The target was a DUF4262 domain-containing protein from Paenibacillus, possibly a single domain of it. Its binding site combined a helical surface with neighbouring loops, mixing hydrophobic and charged side chains. The binder was a nanobody.

Target sequence: MQNRLKQVQEFKEKCIQKYGFYVDLAPSEGKDQCNYHTHGVLESFGHLDLQIVFPIDPKIAGALFHSVVDEIRKGQVFQAGVEYFGMVADPNMPMIFKEVWETDRKVLRMLIPDRKGIVPGKQGCDPVFDVQWRE

Starting nanobody: QVQLAESGGGLVQPGGSLRLSCSASGGFGFIFRVGWYRQAPGKQRELVASINLYGDGDTNYADSVKGRFTISRDNVEKRVYLEMNNLKPEDTAVYYCNAKGLFDDYWGQGTQVTVSS

Co-folded model of the target and the binder:
């Protein structure tokens, strides 16, 4: 346990040095529950850290976070409730964010659109994706 | 829907060089990794090289092409290139661009590369 904890801490420090943030997967009681967070985005870039609460592959979650942080590095500030277009090849597919309080900090949750490109909360979105609005 | 276009294939002598290009247009296209695959007649399609489109662009190469082929990206022009040097007859194949997206993988139509004297 002590050796494992040291290795995890060293990995997080290397990610901070290389990227300015790291990704953490919060403990889950069920196989279909995923809660991915970033740490370090606020300290490194002055932007809220990010969250995904949808059951996607960890590699895809990582790619999404890195892609959003790439835009943050270019000066993009993402805000809750605003639809952002042009972040995907299809200009008609918006991305939207929700502010969420996690224990003692505010994060910006990325809401994954359905296969039709309809964001959660809008009429016609596949109801499987609506779980992302949960508290 | 994302559509991929390959270009740069052709006929070349052994020891020659070619540069393949892959570009994406249309559709839902959060694309985070692009790869080149090839398929020779009678053989299974195999990975040649791949690259992440985010961060520092981590790459991967098949052992058979290491040192001869280079994959690179141009995020401004939204293109991925495969520079193929010191080509050999065994490199003859149809080369396909593959893009890994949020929900789906996308494939191009393929471009023929023929290495023959």
């Amino acid at each position: 346990m002590q050796n494992r904890l040291k290795q995890v801490q060293e990995f997080k420090e290397k990610c901070i040095q290389k990227y300015g943030f790291y990704v953490d997967l919060a403990p889950s009681e069920g196989k279909d529950q995923c809660n991915y967070h970033t740490h370090g985005v606020l300290e490194s870039f002055g932007h809220l850290d990010l969250q995904i609460v949808f059951p996607i592959d960890p590699k895809i979650a990582g790619a999404l976070f890195h892609s959003v942080v790439d835009e943050i590095r270019k000066g993009q500030v993402f805000q809750a409730g605003v639809e952002y277009f042009g972040m995907v090849a299809d200009p008609n597919m918006p991305m939207i964010f929700k502010e969420v309080w996690e224990t003692d900090r505010k994060v910006l949750r990325m809401l994954i659109p359905d296969r039709k490109g309809i964001v959660p909360g809008k009429q016609g979105c596949d109801p499987v994706f609506d779980v992302q609005w949960r508290e | 829907q994302v559509q991929l276009a390959e270009s740069g294939g052709g006929l070349v002598q052994p020891g020659g060089s070619l540069r393949l290009s892959c570009s994406a247009s249309g559709g839902f296209g959060f694309i985070f990794r692009v790869g080149w695959y090839r398929q020779a007649p009678g053989k299974q399609r195999e990975l040649v090289a791949s690259i992440n489109l985010y961060g520092d662009g981590d790459t991967n190469y098949a052992d058979s092409v290491k040192g001869r082929f280079t994959i690179s990206r141009d995020n401004v022009e939204k293109r991925v290139y495969l520079e193929m040097n010191n080509l050999k007859p065994e490199d003859t194949a149809v080369y396909y661009c593959n893009a890994k997206g949020l929900f789906d993988d996308y494939w191009g139509q393929g471009t023929q590369v023929t290495v023959s004297s």

Residues are numbered sequentially along each chain, not by an antibody scheme. Initially, the nanobody's first two binding loops, CDR1 and CDR2, lay against the target helix around Ala63, while CDR3 reached the target loop from Ile112 to Arg115.

Every structure and change in binding here was computed, not measured. Each mutant was built on the best design so far, the incumbent, and compared with it.

## Mutant 1: G101K + F103Y

Both replacements fell in CDR3, where Gly101 had no consistent contact and Phe103 rested against the target's Asp114, Arg115 and Phe129. The mutant scored far below the starting design. No reliable binding arrangement emerged, so neither replacement could be singled out.

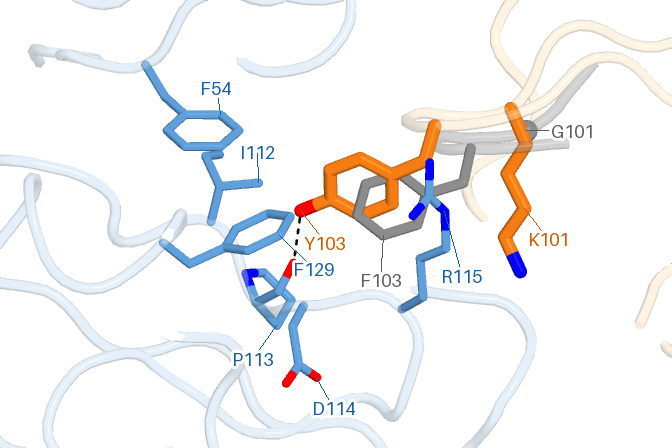
G101K + F103Y near target Asp114, Arg115 and Phe129, with old side chains gray, new ones orange and target residues blue. Each close-up shows one of several predicted models, with close polar atoms joined by dashes; the description keeps to bonds found in a majority of the models.

## Mutant 2: F32Y + F103Y

This time F103Y accompanied a replacement of CDR1's Phe32, which lay against target Ile60 and Ala63. The modelled interaction got weaker. Tyr32 kept the same neighbours, while Tyr103 added packing against target Met93 and hydrogen bonds with Pro113 and Arg115. These extra contacts did not explain the loss.

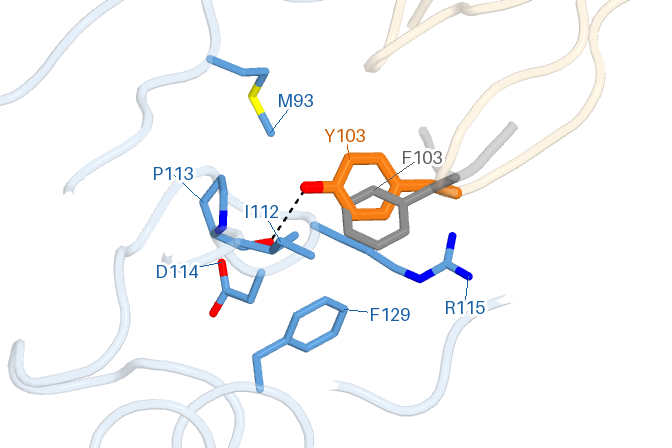
F103Y beside target Met93, Pro113, Arg115 and Phe129.

## Mutant 3: G29S + F32Y

F32Y was next paired with a replacement of CDR1's Gly29, which only grazed target Val88 and Asp90. The result was a better predicted binder and became the incumbent. Tyr32 still met target Ile60 and Ala63, and the Ser29 backbone now hydrogen-bonded to Asp90. Serine is less flexible than glycine and may have steadied the loop, although neither replacement was tested alone.

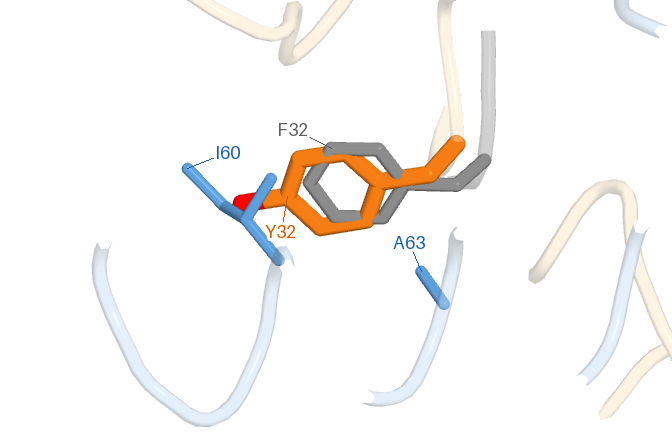
F32Y beside target Ile60 and Ala63.

## Mutant 4: G27F + G101K

Two glycines gained large side chains: Gly27 in CDR1, which brushed target Asp90, and Gly101, now lightly touching target Ile60. The pair was computed to be strongly unfavorable. The nanobody could not be placed with confidence, leaving the cause open.

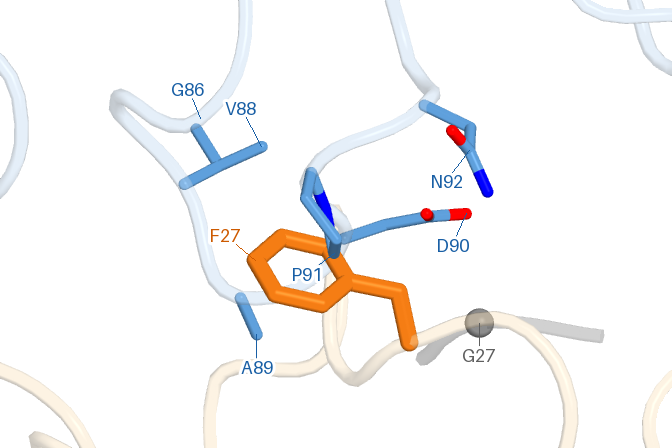
G27F laid onto the incumbent's pose, near target Val88, Ala89 and Asp90.

## Mutant 5: S29E + F103L

Ser29 supplied the backbone hydrogen bond to target Asp90, and Phe103 covered target Asp114, Arg115 and Phe129. Replacing both was expected to reduce affinity sharply. Glu29 lost the bond and merely skimmed target Val88 and Ala89, while Leu103 no longer reached Asp114. A negative charge near an aspartate, the loss of a broad aromatic face, or both may have been responsible.

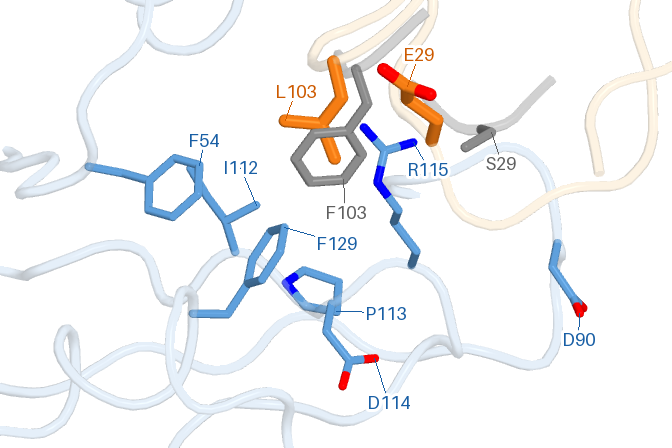
S29E + F103L with target Asp90, Asp114, Arg115 and Phe129.

## Mutant 6: G27Y + I31L

In CDR1, Gly27 and Ile31 made only glancing contact with target Asp90 and Ala89, respectively. This mutant scored below the incumbent. Tyr27 brushed target Met93, Lys116 and Gly117, Leu31 stayed by Ala89, and the nanobody's Asp56 formed a salt bridge to target Lys18. Nothing there clearly accounted for the decline.

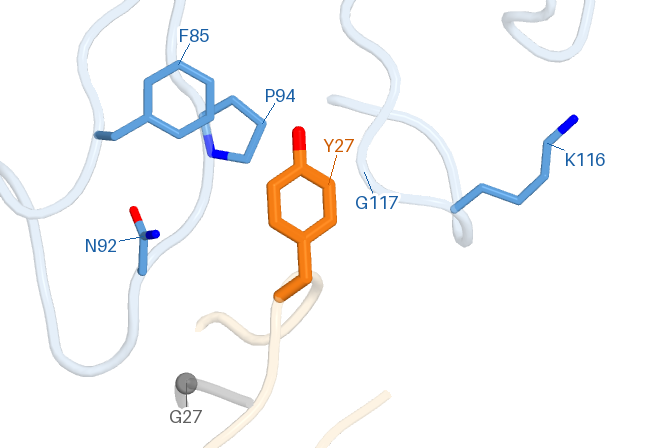
G27Y near target Lys116 and Gly117, with the incumbent laid onto the new pose.

## Mutant 7: F28Y + S29R + F30Y

Phe28 and Ser29 sat by target Asp90, while their CDR1 neighbour Phe30 nestled among target Ala63, Leu64, Val88 and Met93. The modelled interaction got much weaker. Arg29 kept the backbone hydrogen bond, and Tyr28 settled against target Met93. Tyr30 gained a hydrogen bond to target Ser67 but lost Ala63 and Met93. Its hydroxyl may have suited this greasy patch poorly, though the other replacements could also have contributed.

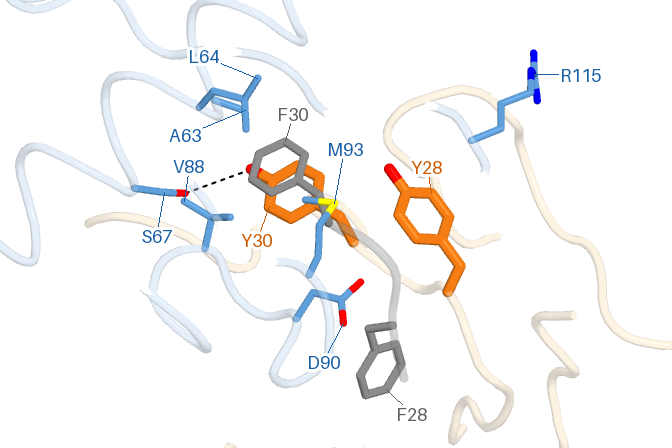
F28Y + F30Y among target Leu64, Ser67, Val88 and Met93.

## Mutant 8: L102I + F103Y + D105E

In CDR3, Leu102 leaned on target Ile112, Phe103 lay along target Arg115, and Asp105 had no lasting partner. Together the replacements gave a far poorer predicted binder. There was no dependable pose to explain why, even though each substitution was chemically conservative.

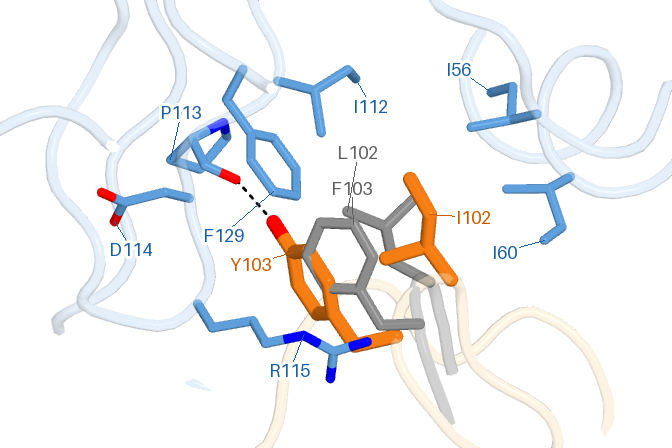
L102I + F103Y near target Ile60, Ile112 and Arg115.

## Mutant 9: F28I + F30Y + D56T

Phe30 occupied its hydrophobic patch, whereas Phe28 and CDR2's Asp56 scarcely reached target Asp90 and Lys18, respectively. The mutant scored far below the incumbent, and its placement was uncertain. A second loss involving F30Y cast suspicion on the added hydroxyl without isolating it.

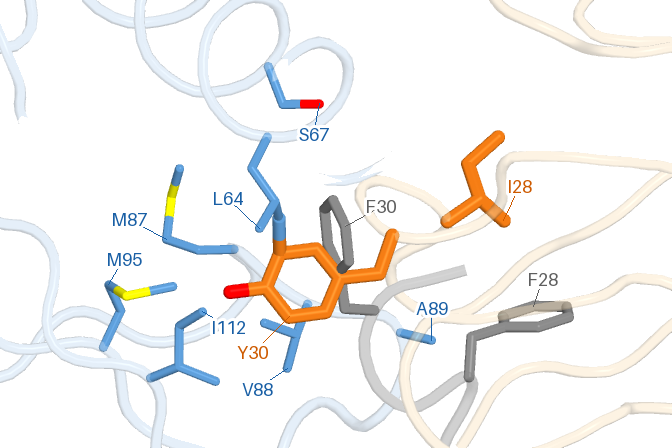
F28I + F30Y near target Leu64, Ser67, Met87 and Val88.

## Mutant 10: Y54T + G55A

In CDR2, Tyr54 pressed against target Ala63 and His66, and the Gly55 backbone hydrogen-bonded to target Asp70. A large drop in affinity was predicted, and no convincing complex formed. Threonine may have been too small to cover the helix, or alanine may have disturbed a backbone shape that glycine allowed.

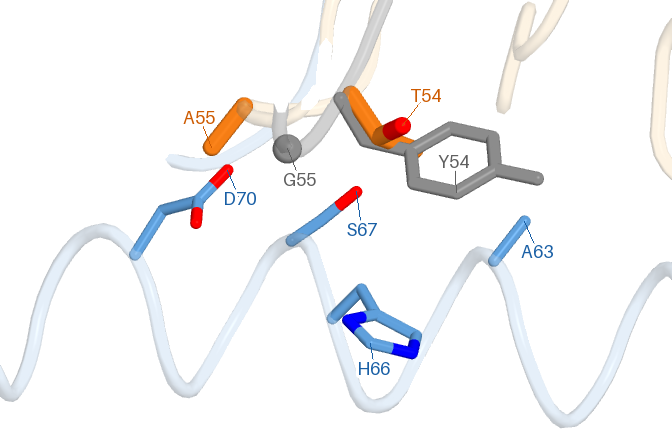
Y54T + G55A laid onto the incumbent's pose, beside target Ala63, His66 and Asp70.

## Mutant 11: F28L + Y54W + D56I

Here Tyr54, against target Ala63 and His66, became a larger aromatic, while the loosely engaged Phe28 and Asp56 became aliphatic. The combination was computed to be highly unfavorable. Tryptophan might have fitted the helix badly, but without a trustworthy pose that remained a guess.

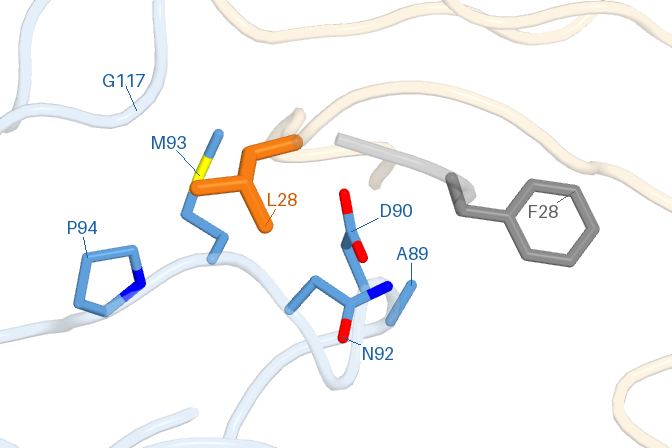
F28L laid onto the incumbent's pose, near target Asp90, Asn92 and Met93.

## Mutant 12: G26S + I31E + G55N

CDR1's Gly26 had no regular contact, Ile31 grazed target Ala89, and Gly55 held the backbone bond to target Asp70. Predicted binding became much poorer, with no settled arrangement. Both mutants that removed Gly55 had lost heavily, which suggested, without proving, that glycine suited this spot.

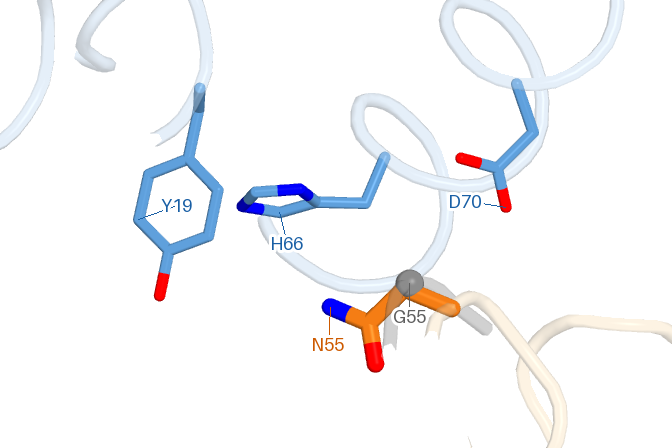
G55N laid onto the incumbent's pose, near target Tyr19, His66 and Asp70.

## Mutant 13: G26R + F30R

Arginine replaced both the unengaged Gly26 and Phe30, whose partners included target Leu64 and Val88. The modelled interaction weakened greatly, and no reliable pose was found. One plausible cost was putting a charged group where a nonpolar ring had been sheltered from water.

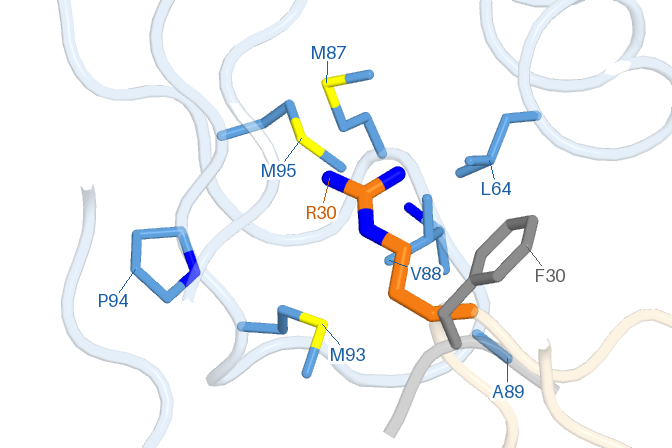
F30R laid onto the incumbent's pose, among target Leu64, Met87, Val88 and Met93.

## Mutant 14: S29I + Y54I + L102V

All three loops changed: Ser29 had bonded to target Asp90, Tyr54 had covered target Ala63 and His66, and Leu102 had met target Ile112. This was a much poorer predicted binder, with no clear docking position. The cause was unresolved, though every mutant lacking Tyr54 had fared badly.

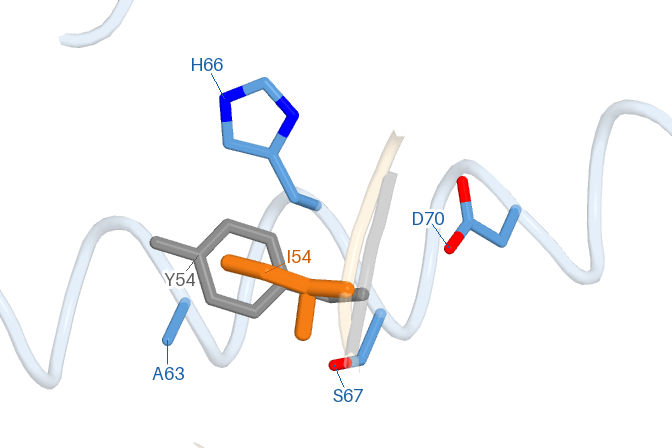
Y54I laid onto the incumbent's pose, beside target Ala63, His66 and Ser67.

## Mutant 15: R33T + G101K

Arg33 in CDR1 had no stable contact, and Gly101 only brushed target Ile60. The mutant scored far above the incumbent and took its place.

The nanobody shifted on the target. Thr33 grazed target Lys59, while Lys101 hydrogen-bonded to the backbone of target Gly86 and lay along Val88 and Ala89. Phe30 gained target Val68 and Met87, and its backbone bonded to Ser67. In exchange, Ser29 lost its bond to target Asp90, and Phe30 and Tyr32 left target Ala63.

Lysine can pack with its hydrocarbon stem while its amino tip reaches a backbone carbonyl. Yet G101K had featured in two heavy losses, both retaining Arg33. Removing that bulky positive residue may have permitted the new arrangement, but neither replacement could be credited alone.

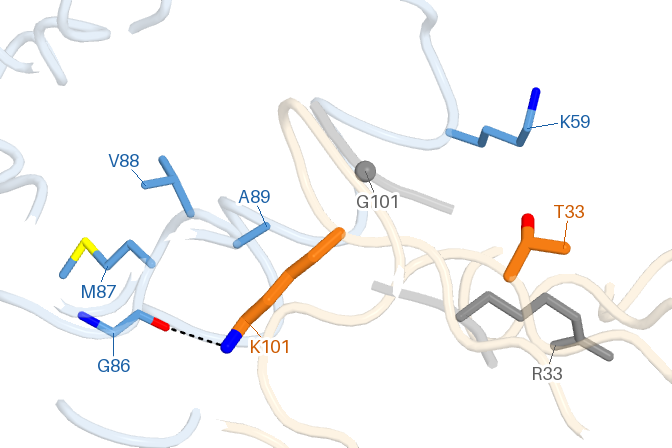
R33T + G101K with target Lys59, Gly86, Val88 and Ala89.

## Mutant 16: F30Y + F103Y

Phe30 now sat among target Leu64, Ser67, Val68 and Met87, and Phe103 among target Val88, Ile112, Pro113, Arg115 and Phe129. Adding a hydroxyl to each was expected to reduce affinity greatly.

The pose moved again. Tyr103 bonded to the backbone of target Pro113 and Asp114, while Tyr30 left the helix for target Ala89, Asp90 and Pro91. Tyr32 changed partners, and Tyr54 lost target Ala63 and His66. As in the earlier F30Y mutants, the hydrophobic patch may have accommodated tyrosine poorly.

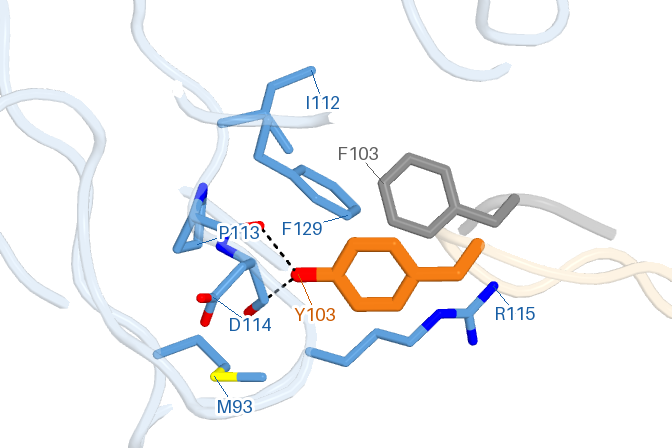
F103Y near target Pro113, Asp114 and Arg115, with the incumbent laid onto the new pose.

## Mutant 17: D56M + F103Y + D104G

Phe103, in that same cluster, was replaced along with Asp56, now without a steady partner, and CDR3's Asp104, which skimmed target Ala89. The modelled interaction got stronger, and this became the incumbent.

Tyr103 lay against target Met93, Pro113 and Arg115 and hydrogen-bonded to the Pro113 backbone. Met56 and Gly104 gained no contacts. The Pro113 bond had also appeared in losing mutants, so it was not a sufficient explanation. Shedding negative charge or loosening CDR3 may have helped.

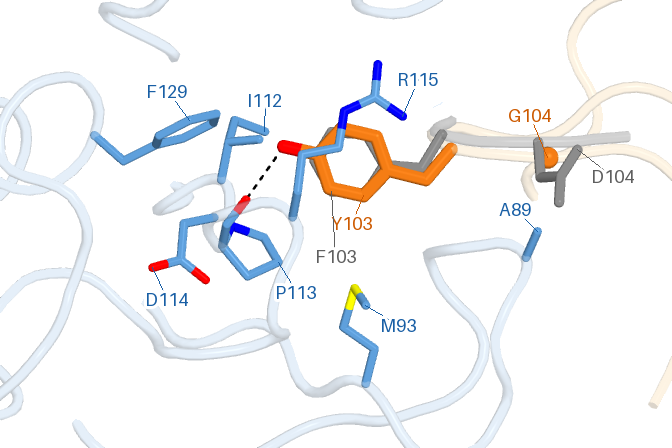
F103Y + D104G beside target Ala89, Met93, Pro113 and Arg115.

## Mutant 18: Y32N + L102V + Y106W

Tyr32 rested on target Lys59 and Ile60, and Leu102 on target Ile60, Val88 and Ile112. CDR3's Tyr106 touched target Ala89 and hydrogen-bonded to its backbone. The replacements were computed to be strongly unfavorable.

Asn32 met target Ala63 instead. Val102 kept a backbone bond to target Ala89 but traded Ile60 and Ile112 for Leu64, and Trp106 lost the hydrogen bond. Phe30 also lost target Leu64, and Tyr103 lost target Met93. New hydrogen bonds to target Glu71 and Tyr19 apparently could not offset the disrupted packing.

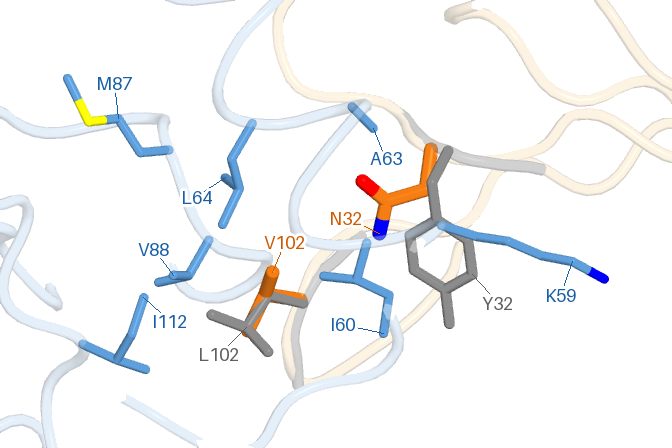
Y32N + L102V among target Lys59, Ile60, Ala63, Val88 and Ile112.

## The resulting design

Mutant 17 was the best overall, carrying G29S + F32Y + R33T + D56M + G101K + F103Y + D104G. It was a far better predicted binder than the start, with a confidently modelled interface.

Final nanobody: QVQLAESGGGLVQPGGSLRLSCSASGGFSFIYTVGWYRQAPGKQRELVASINLYGMGDTNYADSVKGRFTISRDNVEKRVYLEMNNLKPEDTAVYYCNAKKLYGDYWGQGTQVTVSS

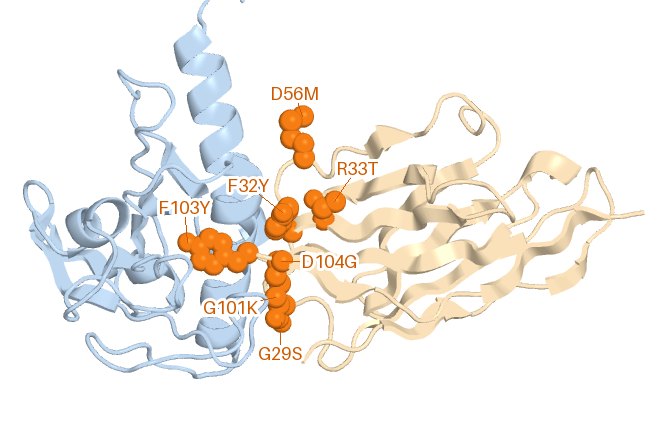
The final complex, with the target pale blue, the nanobody pale orange and side chains that differ from the start as orange spheres.

Along the target helix, the predictions favored aromatic side chains: Phe30 against target Leu64, Val68 and nearby Met87, Tyr32 over target Lys59 and Ile60, and Tyr54 on target Ala63 and His66, with a hydrogen bond to Ser67.

Against the target loops, they favored CDR3 residues that combined packing with hydrogen bonds to the target's backbone: Lys101 to Gly86, Leu102 and Tyr106 to Ala89, and Tyr103 to Pro113. Context mattered, since Lys101 won only alongside Thr33, and Tyr103 only alongside Met56 and Gly104.

Because replacements always came in groups, the warnings were tentative. The predictions argued against a hydroxyl or charge at nanobody position 30, replacing Tyr54 or Gly55, adding bulk at 27, and shrinking the side chains at 32, 102 or 103.